# Designing a nanobody against an HPr family phosphocarrier protein

The target is an HPr family phosphocarrier protein from a Deltaproteobacteria bacterium.

Target sequence: MQTIERELTVLNKFGLHARSAATIVKELNKYKSKVVLKKGDAVVDGKSILDIITLNCPKGSRIVAEITGEDAADAIKALTELFANRFGEE

Starting nanobody, numbered sequentially rather than by an antibody scheme: QVQLVETGGGLVQAGGSLRLSCAASGRTFSSLYIAWFRQAPGTEREFVALITVGGRTEYADSVKGRFVISRDNDKNMAYLQMNSLKSEDTAIYYCGAAEEIDINSPVRPSDFAYWGQGTQVTVSS

The predicted pose of the binder on its target:
Amino acid sequence: MQTIERELTVLNKFGLHARSAATIVKELNKYKSKVVLKKGDAVVDGKSILDIITLNCPKGSRIVAEITGEDAADAIKALTELFANRFGEE
Amino acid sequence: QVQLVETGGGLVQAGGSLRLSCAASGRTFSSLYIAWFRQAPGTEREFVALITVGGRTEYADSVKGRFVISRDNDKNMAYLQMNSLKSEDTAIYYCGAAEEIDINSPVRPSDFAYWGQGTQVTVSS
Repeated sequence: MQTIERELTVLNKFGLHARSAATIVKELNKYKSKVVLKKGDAVVDGKSILDIITLNCPKGSRIVAEITGEDAADAIKALTELFANRFGEE
Repeated sequence: QVQLVETGGGLVQAGGSLRLSCAASGRTFSSLYIAWFRQAPGTEREFVALITVGGRTEYADSVKGRFVISRDNDKNMAYLQMNSLKSEDTAIYYCGAAEEIDINSPVRPSDFAYWGQGTQVTVSS
């Protein structure tokens, strides 16, 4: 059982919105790990599209992912790549 | 590369307090795990306190309730407030930094890639 925290930066033009949130959830659902996303005092489920949108993360936002599970290392790697690739958007 | 510099060590009477500072330079401080370790003569480096990327803290049992780790990401600083000091707290204190740690495992010196030079804390009775 691993728990890993990593800071992620929102780099896509429109930030975390319905499309990018859906992309995140689709990828994270491949893993058994629990995913929590944090911004300031806000803490949301990283496998919930609505929760991600509610976090309110325009371009430039820094958030912390906390991933817990046996596949946490794989999940954080995949999530890091999604953020770095701007979720396939501008 | 990260460079770390500890300050604030010194001589203090038992029951007293000291505040250690760890100044970081190089890469983005907010993305690092920061820990304090200490080493008394003839012993191995011992975990004292950890503050994670997200601000979660962990302490060695021997210092719980007496020491407080904190960070100020705007200033690239971490701190260790040491209260109710005892003679057994006498040691060289080291600030360490890591890019990734499993926080459900014991915190070990081998988890940390970057280290400061250390600052001496001496607690007299």

Every structure and outcome here is a computer prediction, and nothing has been measured in an assay.

## The loops along target residues T3 to E7

Trial 1 makes three replacements in the binder: S to G at position 30, Y to V at 33 and V to F at 53. Predicted binding is weaker. Originally, S30 hydrogen-bonds to target E7 and R62, Y33 lies against target E5 and bonds to its backbone, and V53 rests on target E7 and V64. The variant cannot be placed reliably, and we cannot single out a cause.

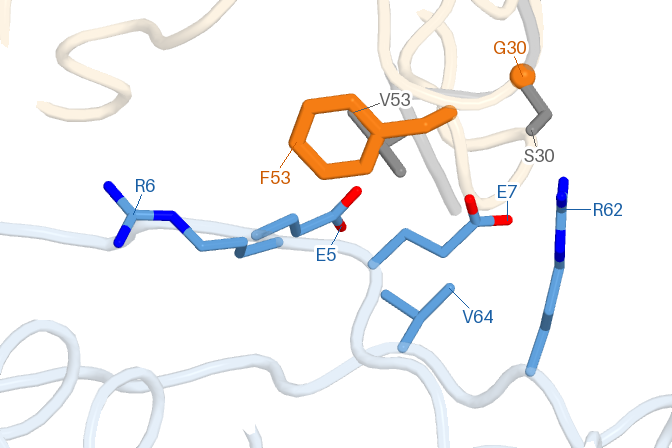
V to F at 53 and S to G at 30, overlaid on the earlier pose near target E5, E7, R62 and V64, with old side chains gray, new ones orange and target residues blue. Only one of the repeated predictions is pictured each time, with dashes for its possible hydrogen bonds; the text goes by what most predictions agree on, which may be fewer bonds.

Trial 2 changes E to P at position 100, in CDR3, and computed binding goes down sharply. The glutamate lies against target I4 and forms a salt bridge with target R6. Proline leaves the docking uncertain, perhaps because its short ring covers less surface and constrains the backbone.

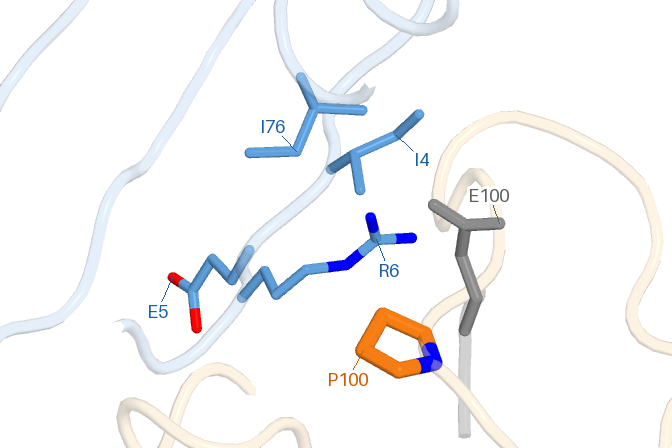
E to P at 100, with target I4, E5 and R6.

Trial 3 pairs I to E at position 101 with N to G at 104. This is a much poorer predicted binder. I101 only grazes target T3 and I4, while N104 hydrogen-bonds to that same T3. Glycine cannot supply a side-chain bond, but without a dependable structure, either replacement could be responsible.

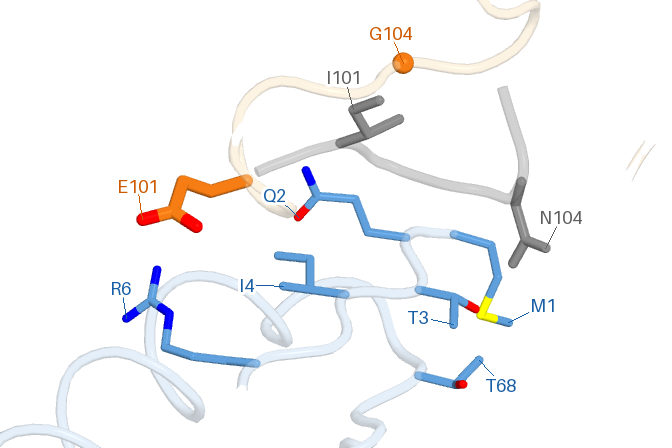
I to E at 101 and N to G at 104, overlaid on the earlier pose near target T3 and I4.

In trial 4, V to L at position 53 and E to Y at 100 give a design far inferior by the score. Both side chains grow, one beside target E7 and V64, the other beside target I4 and R6. No clear binding arrangement emerges to show whether either fits.

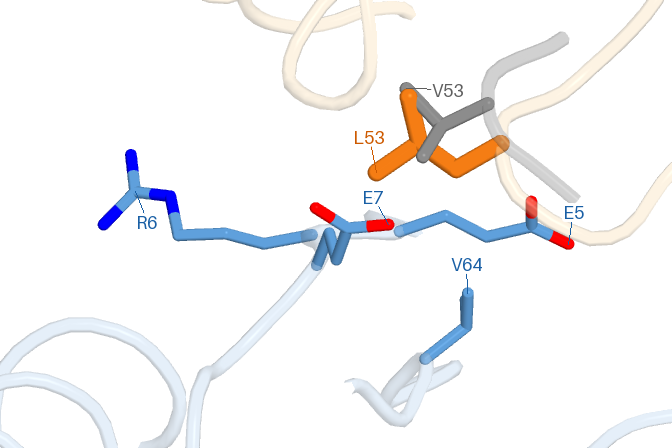
V to L at 53, with target E7 and V64.

Trial 5 combines T to I at position 28, S to H at 30 and I to E at 103. It is predicted to bind much worse, in no well-defined orientation. T28 hardly reaches the target, but S30 has its hydrogen bonds, and I103 rests on target T3 and pairs with it backbone to backbone. Disturbing either attachment could be costly.

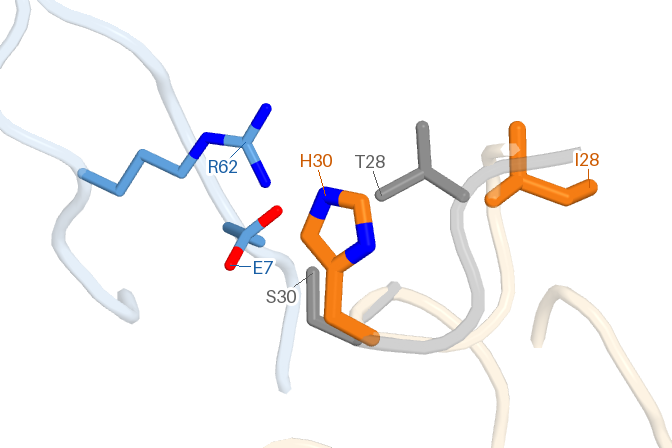
S to H at 30 and T to I at 28, overlaid on the earlier pose near target E7 and R62.

Trial 6 takes S to H at position 31 and I to Y at 101, and predicted binding is far weaker. S31 only brushes target E7, and I101 is similarly peripheral, yet the variant has no trustworthy placement. Those light contacts do not explain the drop.

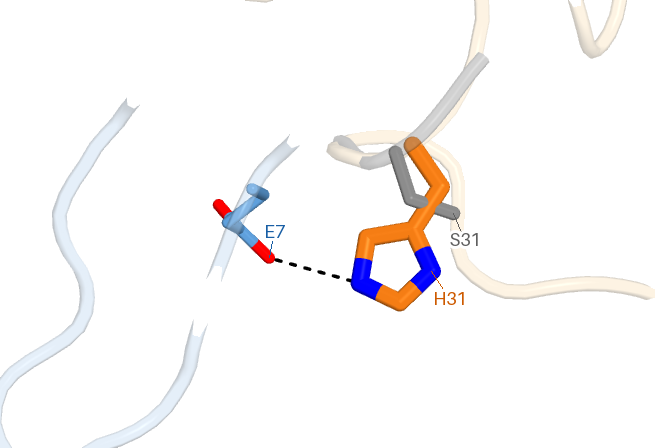
S to H at 31, with target E7.

Trial 7 changes D to Y at position 102. Computed binding goes up substantially, and this becomes the best design so far. The aspartate lies against target Q2 and bonds to the backbone of target T3. Tyrosine gives up that bond but covers both Q2 and I4 of the target, plausibly because a broad ring suits the hydrophobic isoleucine.

The neighbors adjust too. Binder Y33 trades its bond to the backbone of target E5 for one to the side chain, and both Y33 and E100 now press against target R6. Binder S30 and T52 lose their bonds to target E7 and E5, respectively.

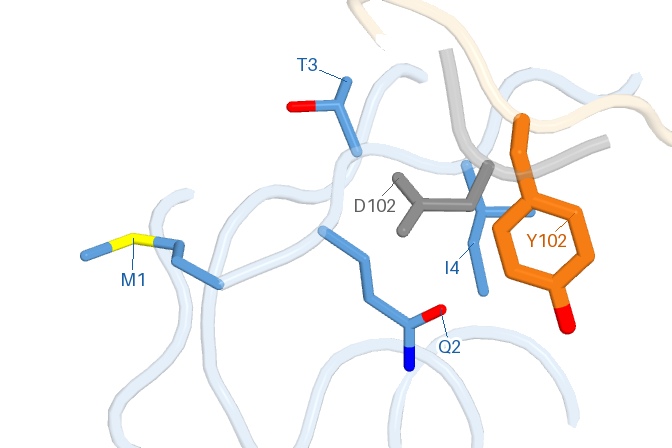
D to Y at 102, with target Q2, T3 and I4.

## Around target E5 and R6

Trial 8, built on the Y102 design, changes Y to A at position 33 and is predicted to bind far worse. Alanine can neither hydrogen-bond to target E5 nor spread across target E5 and R6, and the docking becomes uncertain. This lone replacement suggests that the tyrosine is an anchor.

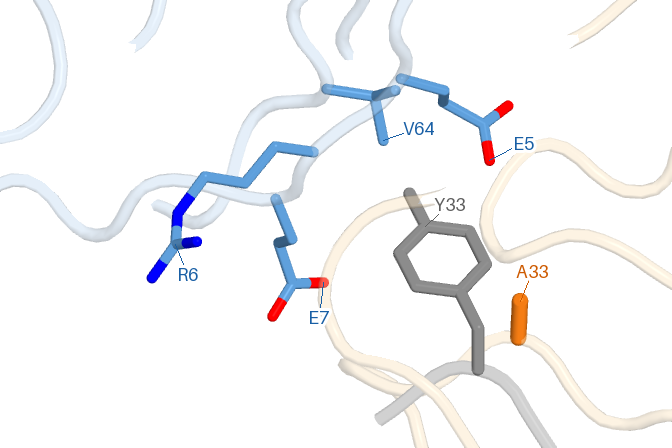
Y to A at 33, with target E5, R6 and E7.

With trial 9, E to Y at position 99, predicted binding is essentially unchanged. A salt bridge to target R6 gives way to glancing contact with target E5, R6 and E7, so that bridge appears dispensable. We keep E99.

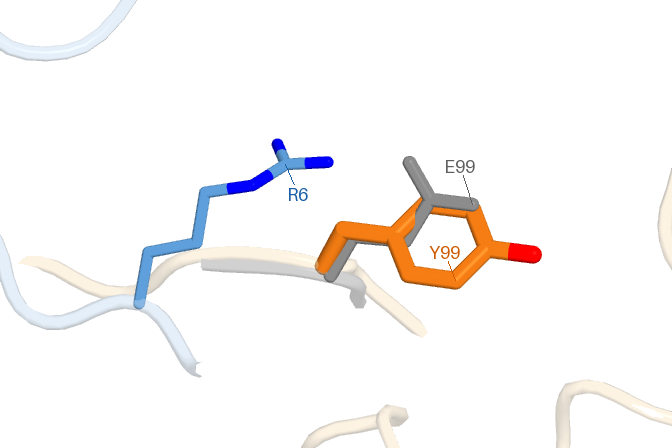
E to Y at 99, with target R6.

Trial 10 brings T to S at position 28, R to F at 56 and I to T at 101. The result is far inferior by the score. T28 only skims target R62, but R56 forms a salt bridge with target E5, and I101 now pairs with the backbone of that E5. Phenylalanine cannot keep the bridge, though the unresolved complex leaves each replacement's share unknown.

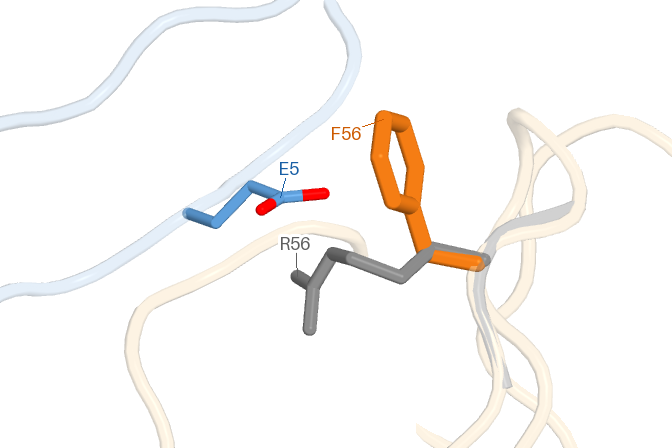
R to F at 56, overlaid on the earlier pose near target E5.

Trial 11 changes only I to R at position 101, giving a much poorer predicted binder with no reliable placement. Arginine could in principle make the same backbone bond to target E5. Isoleucine may instead help shape the loop that presents it, which would fit the other variants at this position.

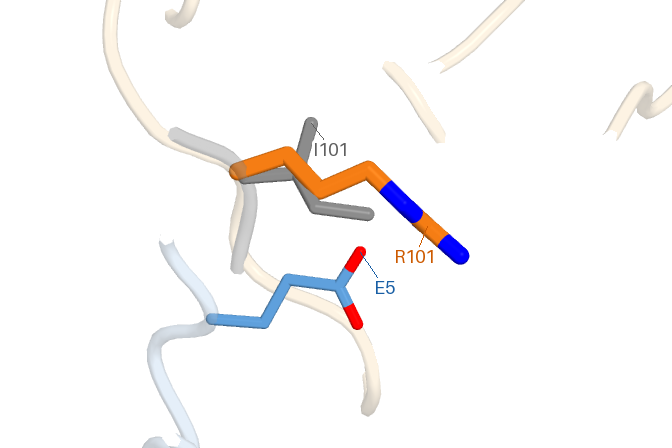
I to R at 101, with target E5.

## The two ends of the interface

Trial 12 changes S to M at position 31, and computed binding goes down. Serine lightly touches target E7 and R62; methionine adds target T9, just as lightly. A longer, nonpolar chain seems to find little use among these polar residues.

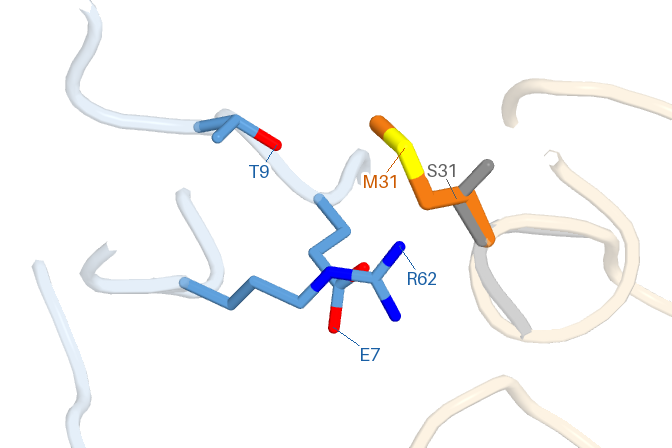
S to M at 31, with target E7, T9 and R62.

Trial 13 joins S to D at position 30 with Y to N at 102. Predicted binding is weaker. D30 turns a hydrogen bond with target R62 into a salt bridge, N102 bonds to target Q2, and binder N104 regains its bond to target T3. However, the ring covering target Q2 and I4 is gone. Taken with trial 7, this suggests that the packing is worth more than these polar links.

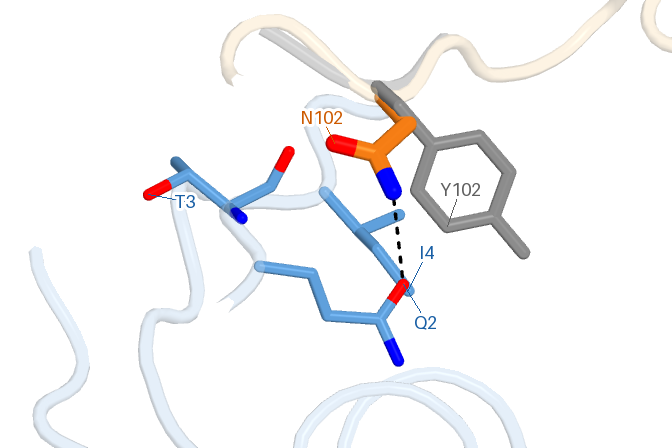
Y to N at 102, with target Q2, T3 and I4.

In trial 14, T to R at position 28 and Y to K at 33 produce a design predicted to bind much worse, with its position on the target unsettled. T28 sits at the fringe, by target R62. Lysine might pair with target E5, but it lacks the ring that covers target E5 and R6. That loss is a likely cause, although R28 may contribute.

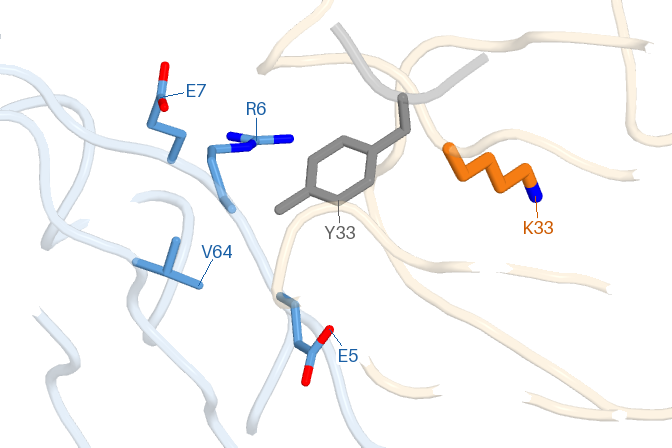
Y to K at 33, with target E5, R6 and E7.

Trial 15 makes S to R at position 31, I to Y at 34 and E to F at 100. It is superior by the score, and all three carry forward. Where serine barely reaches, R31 lies along target E7 and R62, gripping E7 by a salt bridge and a bond from its own backbone, despite the like charge of R62 nearby. F100 keeps the packing on target I4 and R6 without the salt bridge. Position 34 has no lasting target contact before or after.

Meanwhile, binder F29 gains a backbone bond to target T9 and contact with target L11, and binder S30 switches its bond from target R62 to the backbone of target E7. The credit belongs to the combination.

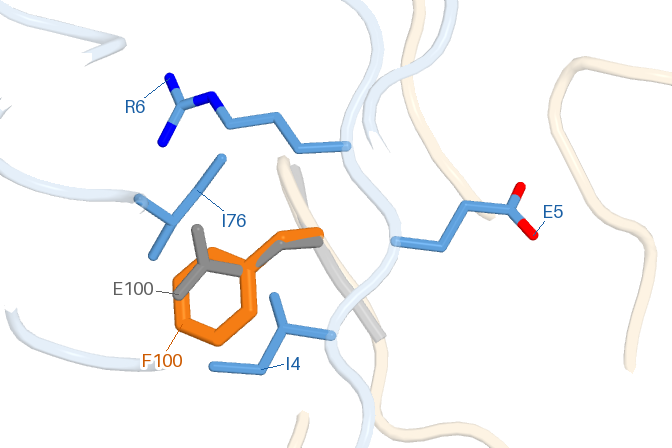
E to F at 100, with target I4 and R6.

Trial 16 changes F to D at position 29 and R to K at 108. Predicted binding is stronger, and both are kept. D29 retains the backbone bond to target T9 but gives up phenylalanine's packing on target L11 and A84. Neither residue at 108 steadily touches the target. These contacts do not account for the gain.

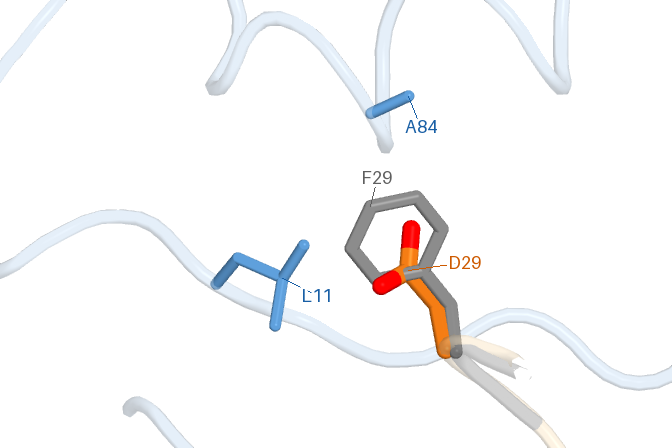
F to D at 29, with target L11 and A84.

## The whole interface

The design from trial 16 is the best overall. It carries D29, R31, Y34, F100, Y102 and K108, is predicted to bind far better than the start, and has a confidently modelled interface.

Final sequence: QVQLVETGGGLVQAGGSLRLSCAASGRTDSRLYYAWFRQAPGTEREFVALITVGGRTEYADSVKGRFVISRDNDKNMAYLQMNSLKSEDTAIYYCGAAEFIYINSPVKPSDFAYWGQGTQVTVSS

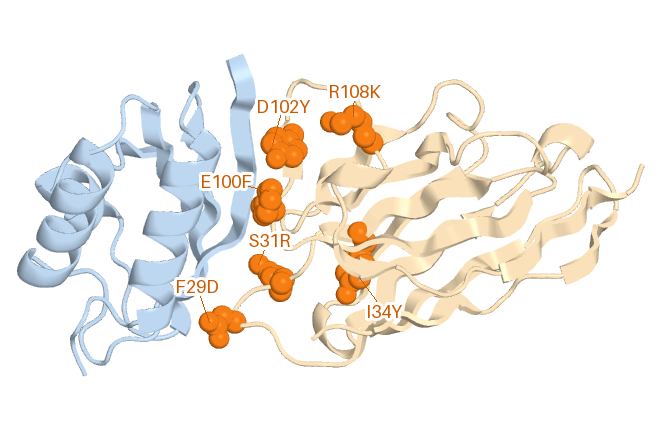
The final complex, with the target pale blue, the binder pale orange and side chains that differ from the start as orange spheres.

The predictions favor a binder that follows the target's strand from Q2 to T9. Backbone bonds run from binder I103 to target T3, binder I101 to target E5, binder R31 to target E7 and binder D29 to target T9.

Around those bonds, they favor aromatic rings: binder Y102 over target Q2 and I4, and binder Y33 over target E5 and R6, with a hydrogen bond to E5. These two have the clearest support. Binder F100 over target I4 and R6, and a long, positive side chain at 31 facing target E7, are supported only as part of a combination. A small hydroxyl side chain at 30 bonds to target E7 and T9, and a compact valine at 53 rests on target E7, though neither position is tested alone.

The predictions argue against losing the rings at binder positions 33 and 102, and against proline at 100, arginine at 101 or methionine at 31. They also suggest caution about trading good packing for an extra salt bridge.